Interviewer: The target is a Roadblock/LAMTOR2 domain-containing protein from an Acidobacteriota bacterium.

Its sequence: MSFRDILADLLQTTRGAIGAAFLDSEGESVEVASARPFDTDDHELRVIGAYAGIFLSHLRRIAEATNSGSSARFKIDFAASRIFCCALGDGYYLVAVVDAAAVEGTVWQGLERCRAALLAEM

The starting nanobody, numbered sequentially along the chain: QVQLQESGGGLVQAGGSLRLSCAASAADISDYNMGWYRQAPGKERAAAAAATFGGTTYAADSVKGRFTISRDNAKNTVYLQMNSLKPEDTAVYYCAASYYNSVDELYWGQGTQVTVSS

Modelled complex:
């Protein structure tokens, strides 16, 4: 199963999903996918992914300073959309953009399945 | 299965405006993501604008600021307002619908021709 197929599956099984990106430790997109009909461009996903990496680096510093463990994730809620991000290990991370009406628990469950599938293919 | 009918295409001068309509039937679009695709001569069909079932909108860089997708769930209709039209916007425009969590099946209209003369 390709990285693109794994991201496409996340989009297919997560209500409200718009796009997803899988990124390396330098913030470069390894793969991106957009749910149809949102496959207009992937430039915004790549930019969102790069910024999410900066936020994750700060969260890792906080986790180290507070002895809180190595895993980090976050979400950002905007009026029209929500951005979810989780670390995979070795600096890789996963970002999803979803509709503001998406249910948070469903998105996290989808991201965990996607994370596990990506790790299995790495 | 949702059925889609586009209207409002035609010939327009560069710099002009046009409004496309997409009337849906056989299903309520309230749970559908809606989009407008276009296919220029010799090119592949490409997404131009989209609206989530929740009302969030997206547009391709080439049309940002000029095209606005909107939806009226009460009328079961989606619109594409096209302003500042350019000759490169000449294409067949297709309305598309996908149930909010299904990317396997995209339902298409028949298409409407938009021609922008210089």
């Amino acid at each position: 199963m390709s990285f693109r197929d794994i991201l496409a599956d996340l989009l297919q099984t997560t209500r409200g999903a718009i796009g997803a990106a899988f990124l390396d430790s330098e913030g470069e997109s390894v793969e991106v996918a957009s749910a149809r009909p949102f496959d207009t461009d992937d430039h915004e996903l790549r930019v969102i992914g790069a910024y999410a990496g900066i936020f994750l680096s700060h969260l890792r510093r906080i986790a180290e300073a507070t002895n809180s463990g190595s895993s980090a994730r976050f979400k950002i809620d905007f009026a029209a959309s929500r951005i979810f991000c989780c670390a995979l290990g070795d600096g890789y991370y996963l970002v999803a953009v979803v509709d503001a009406a998406a249910v948070e628990g469903t998105v996290w469950q989808g991201l965990e399945r996607c994370r596990a599938a990506l790790l299995a293919e790495m | 299965q949702v059925q889609l009918q586009e209207s409002g295409g035609g010939l327009v001068q560069a710099g002009g405006s046009l409004r496309l309509s997409c009337a849906a039937s056989a299903a309520d679009i309230s749970d559908y993501n809606m989009g407008w695709y276009r296919q220029a001569p010799g090119k592949e069909r490409a997404a131009a604008a989209a609206a989530t079932f929740g009302g969030t909108t997206y547009a391709a860089d080439s049309v940002k600021g000029r095209f606005t997708i909107s939806r009226d769930n009460a009328k079961n209709t989606v619109y594409l307002q096209m302003n500042s039209l350019k000759p490169e916007d000449t294409a067949v425009y297709y309305c598309a619908a996908s149930y909010y969590n299904s990317v396997d099946e995209l339902y298409w209209g028949q298409g409407t021709q938009v021609t922008v003369s210089s």

Designer: All structures and binding outcomes here are computer predictions, with nothing measured.

Interviewer: What does Thr52Asn do in the binder's CDR2?

Designer: The modelled interface deteriorates. Thr52 rests against the target's Ile18 and Phe38 and hydrogen-bonds to its Asp99. With asparagine, no reliable pose emerges. The longer amide may fit poorly where a compact hydroxyl sits.

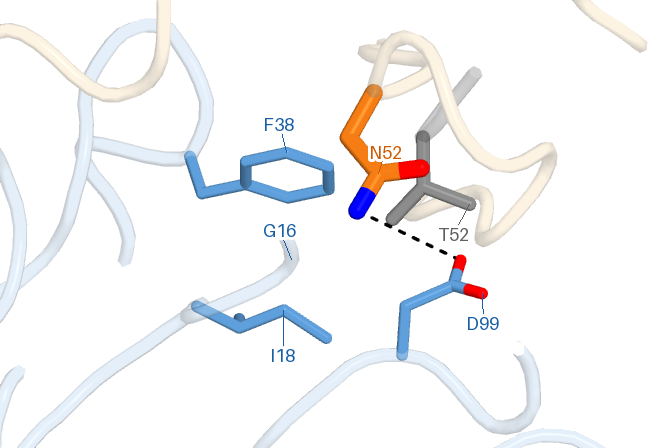
Thr52Asn near the target's Ile18, Phe38 and Asp99, with the old side chain gray, the new one orange and target residues blue. Here and below, any dashes link polar atoms that lie close in one sampled model; the text counts only contacts that most of the models share.

Interviewer: And Asn101Arg, in CDR3?

Designer: The modelled interface is essentially unchanged. Asn101 only grazes the target's Gln12 and Arg15. Arginine lies against Arg15, but brings positive charges together, and the binder's Asp104 loses its hydrogen bond to Gln12. Gains and costs may cancel, and the parent sequence stays.

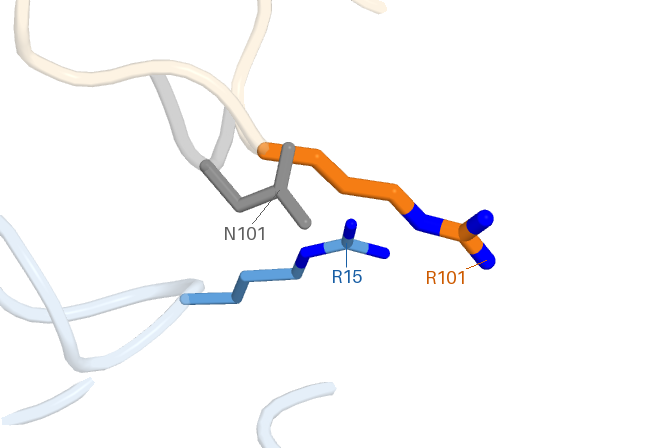
Asn101Arg beside the target's Arg15, with the old binder overlaid on the new pose.

Interviewer: How about Tyr58Ile, in CDR2?

Designer: That improves the modelled interface. Tyrosine contacts the target's Ile18 and Phe38, while isoleucine keeps Phe38 and trades Ile18 for Thr40. A smaller, branched hydrophobe seems to suit this loop, even though the binder's Asp104 loses its bond to Gln12. This becomes the parent sequence.

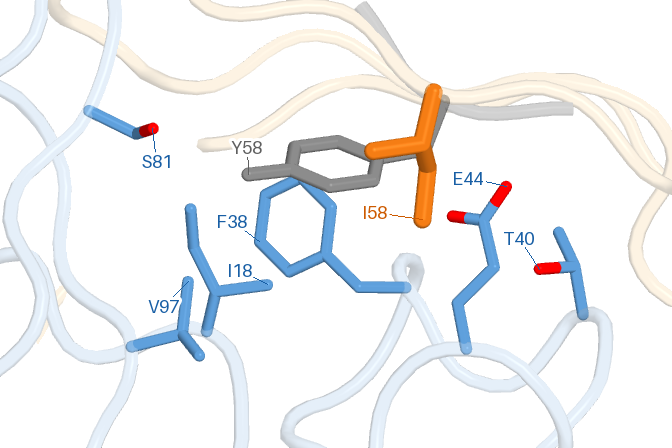
Tyr58Ile with the target's Ile18, Phe38 and Thr40.

Interviewer: What happens with Asp104Phe, in CDR3?

Designer: The modelled interface deteriorates sharply. Asp104 now just brushes the target's Arg36, and phenylalanine finds no lasting contact. So small a change in contacts doesn't explain the drop.

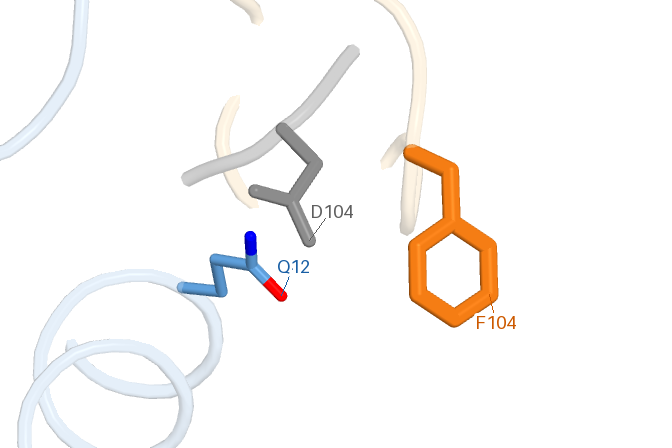
Asp104Phe and the target's Gln12, with the old binder overlaid on the new pose.

Interviewer: Back in CDR2, what about Ile58Trp?

Designer: There is a large deterioration in the modelled interface. Isoleucine nestles against the target's Phe38 and Thr40, whereas tryptophan leaves the binder without a dependable pose. Taken with tyrosine, this suggests limited room for big rings.

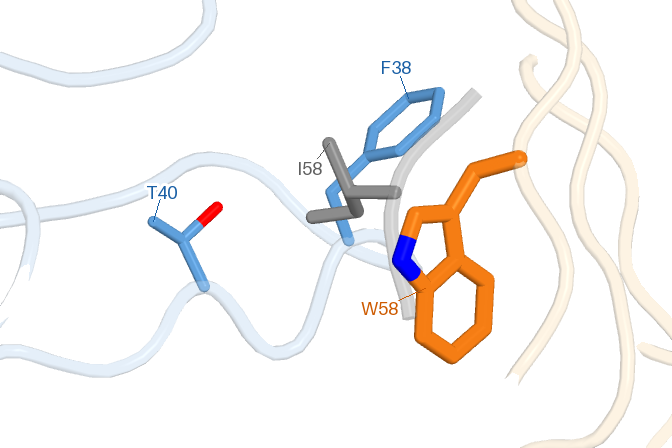
Ile58Trp beside the target's Phe38 and Thr40.

Interviewer: And Phe53Glu, in the same loop?

Designer: The modelled interface holds about level. Phenylalanine lies against the target's Arg15 and Gly16, and glutamate forms a salt bridge with Arg15 instead. Charge pairing apparently substitutes for ring packing, but the parent sequence keeps Phe53.

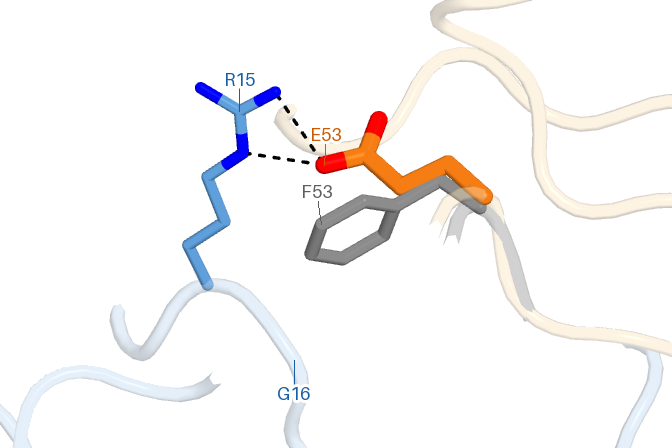
Phe53Glu with the target's Arg15 and Gly16.

Interviewer: What does Gly54Phe do next door?

Designer: It makes the modelled interface deteriorate. Glycine hardly reaches the target's Asp99, while phenylalanine covers Asp99, Ala100 and Ala101. However, the binder's Asp31 loses its salt bridge to Arg15, and its Phe53 leaves Gly16. The added bulk probably shifts the binder at the expense of existing contacts.

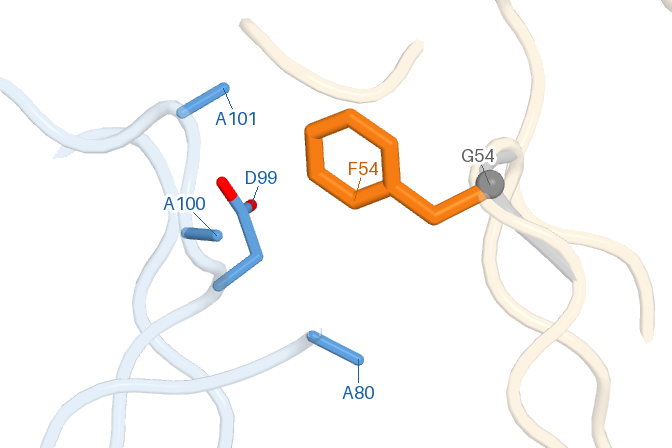
Gly54Phe near the target's Asp99, Ala100 and Ala101, with the old binder overlaid on the new pose.

Interviewer: This trial pairs Asn33Asp in CDR1 with Gly54Asn. How does it fare?

Designer: The modelled interface deteriorates severely. In the parent sequence, Asn33 sits on the target's Pro37 and Phe38, and Gly54 skims its Asp99. The variant has no trustworthy pose. A charge against nonpolar residues could be costly, as could losing glycine's flexibility, but neither swap can be singled out.

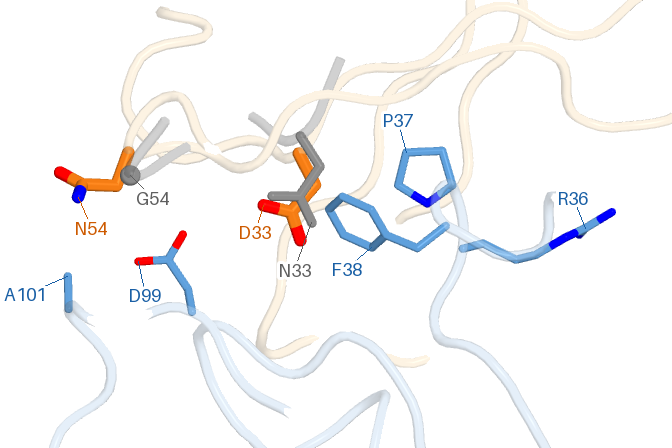
Asn33Asp and Gly54Asn near the target's Pro37, Phe38 and Asp99.

Interviewer: What about Gly35Tyr in CDR1, together with Phe53Asp?

Designer: Here the modelled interface deteriorates steeply. Gly35 lies at the edge of the target's Pro37, and Phe53 against its Arg15 and Gly16. With both swaps, the binder's placement becomes uncertain. Tyrosine may crowd Pro37, or aspartate may be too short to mimic glutamate. This trial can't separate the two.

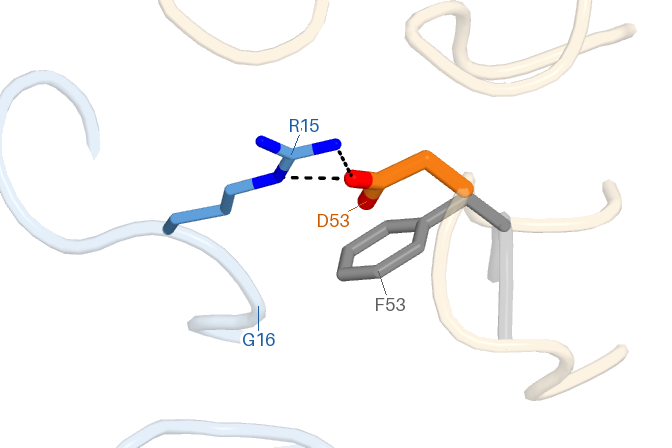
Phe53Asp beside the target's Arg15 and Gly16.

Interviewer: And Thr52Ser, in CDR2?

Designer: With serine, the modelled interface improves. It gives up threonine's contact with the target's Ile18, but keeps Phe38 and the hydrogen bond to Asp99. The backbone of the binder's Gly54 now bonds to Asp99 too. Shedding a methyl group may let the loop settle closer, which also fits the result with the larger asparagine. Ser52 joins the parent sequence.

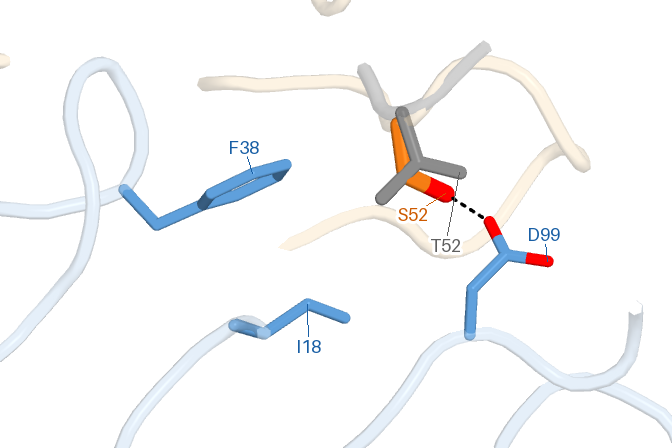
Thr52Ser with the target's Ile18, Phe38 and Asp99.

Interviewer: What comes of Leu106Glu, in CDR3?

Designer: Little changes in the modelled interface. Leucine leans on the target's Arg36, and glutamate makes a salt bridge with it. Arginine offers both a hydrocarbon stem and a charged tip, so either partner may serve. Leu106 stays.

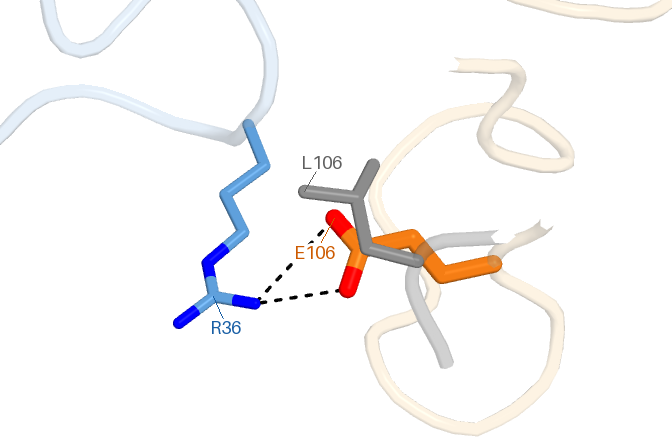
Leu106Glu beside the target's Arg36.

Interviewer: How do Ile58Tyr and the CDR3 swap Tyr100Pro do together?

Designer: The modelled interface deteriorates. Position 58 returns to the target's Ile18 and Phe38, losing Thr40, and proline retains only a trace of tyrosine's contact with the target's Arg15. New packing by the binder's Thr56 on Ala80, and its Asn101 on Arg15, doesn't compensate. The earlier preference for isoleucine suggests the reversal contributes, but proline's share is unknown.

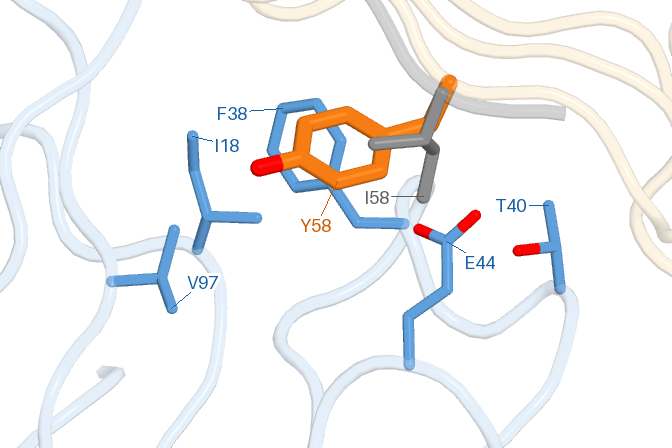
Ile58Tyr with the target's Ile18, Phe38 and Thr40.

Interviewer: And Tyr100Phe with Leu106Phe, both in CDR3?

Designer: Together they improve the modelled interface. Each keeps its target partner, Arg15 for position 100 and Arg36 for position 106. The new contacts come from the binder's Asn101, which hydrogen-bonds to the backbone of the target's Leu11 and Ala17 and rests on Ala35. The pair may reseat CDR3, though neither swap can take the credit alone. Both enter the parent sequence.

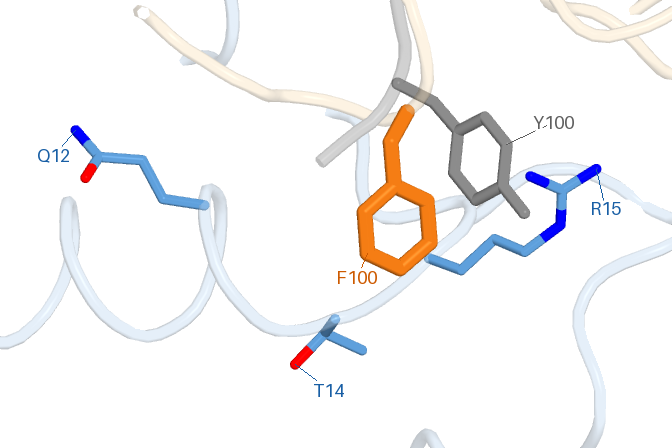
Tyr100Phe near the target's Gln12, Thr14 and Arg15.

Interviewer: What about Phe100Gln with Val103Met, in that loop?

Designer: The modelled interface stays much the same. Glutamine lies on the target's Arg15 as phenylalanine does, and methionine takes over valine's contact with its Gln12, while the binder's Asn101 slips off Ala35. A ring seems dispensable at position 100, at least in this pairing. Neither swap is kept.

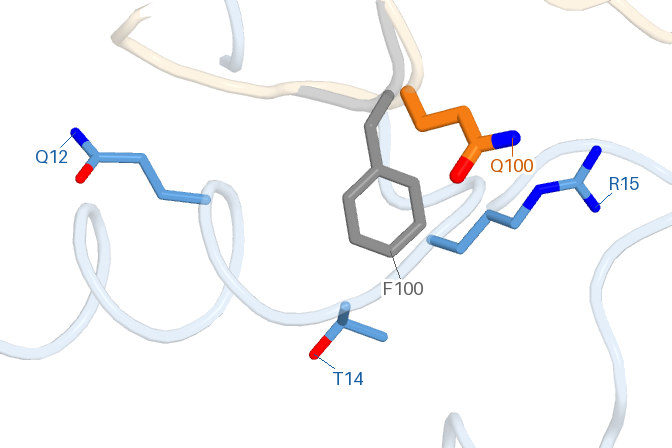
Phe100Gln near the target's Gln12, Thr14 and Arg15.

Interviewer: And Phe53Leu, in CDR2?

Designer: Leucine causes the modelled interface to deteriorate. Phe53 now spans the target's Arg15, Gly16 and Asp99, but leucine only brushes Asp99, and the binder's Asp31 loses its salt bridge to Arg15. Given the glutamate result, engaging Arg15 seems to matter more here than being hydrophobic.

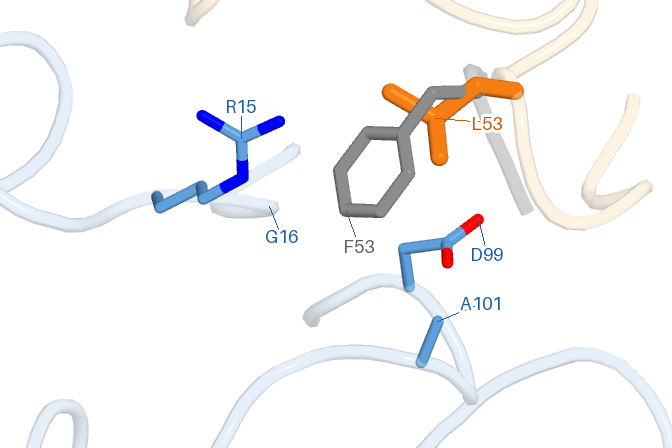
Phe53Leu with the target's Arg15, Gly16 and Asp99.

Interviewer: What does Val103Gln do in CDR3?

Designer: It leaves the modelled interface about where it is. Glutamine contacts the target's Gln12 just as valine does, which suggests a tolerant position. Val103 stays.

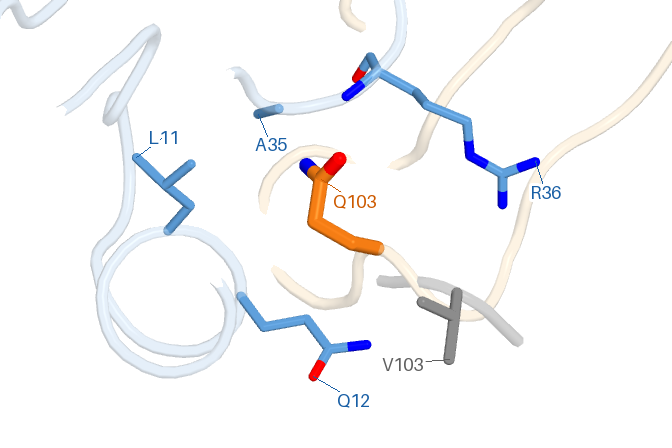
Val103Gln near the target's Leu11, Gln12, Ala35 and Arg36.

Interviewer: Which design comes out best overall?

Designer: The one carrying Thr52Ser, Tyr58Ile, Tyr100Phe and Leu106Phe. Its modelled interface is greatly improved over the start, and is predicted with confidence.

Its sequence: QVQLQESGGGLVQAGGSLRLSCAASAADISDYNMGWYRQAPGKERAAAAAASFGGTTIAADSVKGRFTISRDNAKNTVYLQMNSLKPEDTAVYYCAASYFNSVDEFYWGQGTQVTVSS

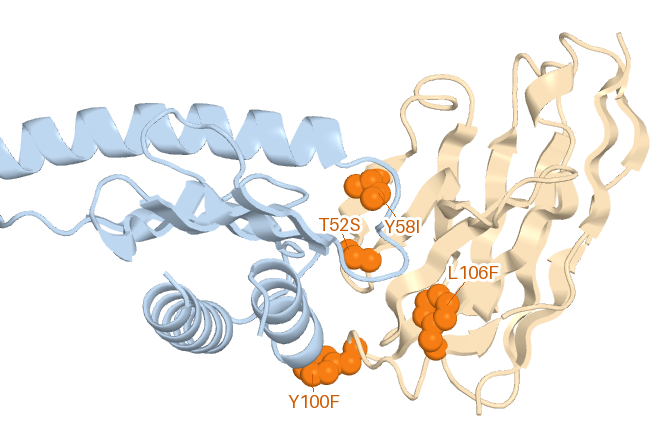
The whole final complex, with the target pale blue, the binder pale orange and side chains that differ from the start as orange spheres.

Interviewer: So what does this target want from a binder?

Designer: The predictions favor a close fit around the target's loop from Pro37 to Asp41. The binder covers it with Asn33, Ala50 and Ile58, plus framework residues Tyr37, Ala47, Ala60 and Asp61. Tyr37 hydrogen-bonds to the target's Asp39, and the binder's Lys64 pairs with Glu44 nearby. At position 58, a medium-sized, branched hydrophobe does best.

The target's Asp99 is served by compact hydrogen-bond donors: the binder's Ser52, Thr56 and Gly54 backbone. Its Arg15 pairs with the binder's Asp31 and accepts an aromatic ring or glutamate at position 53. In CDR3, the favored combination sets Phe100 on the target's Arg15 and Phe106 on its Arg36, with Asn101 bonding to target backbone. Positions 103 and 106 tolerate polar replacements.

The predictions argue against large rings at binder positions 54, 58 and 104, asparagine at 52 and leucine at 53. Asn33Asp, Gly54Asn, Gly35Tyr, Phe53Asp and Tyr100Pro also call for caution, though each appears only in a pair. Above all, they disfavor added bulk that costs the contacts already in place.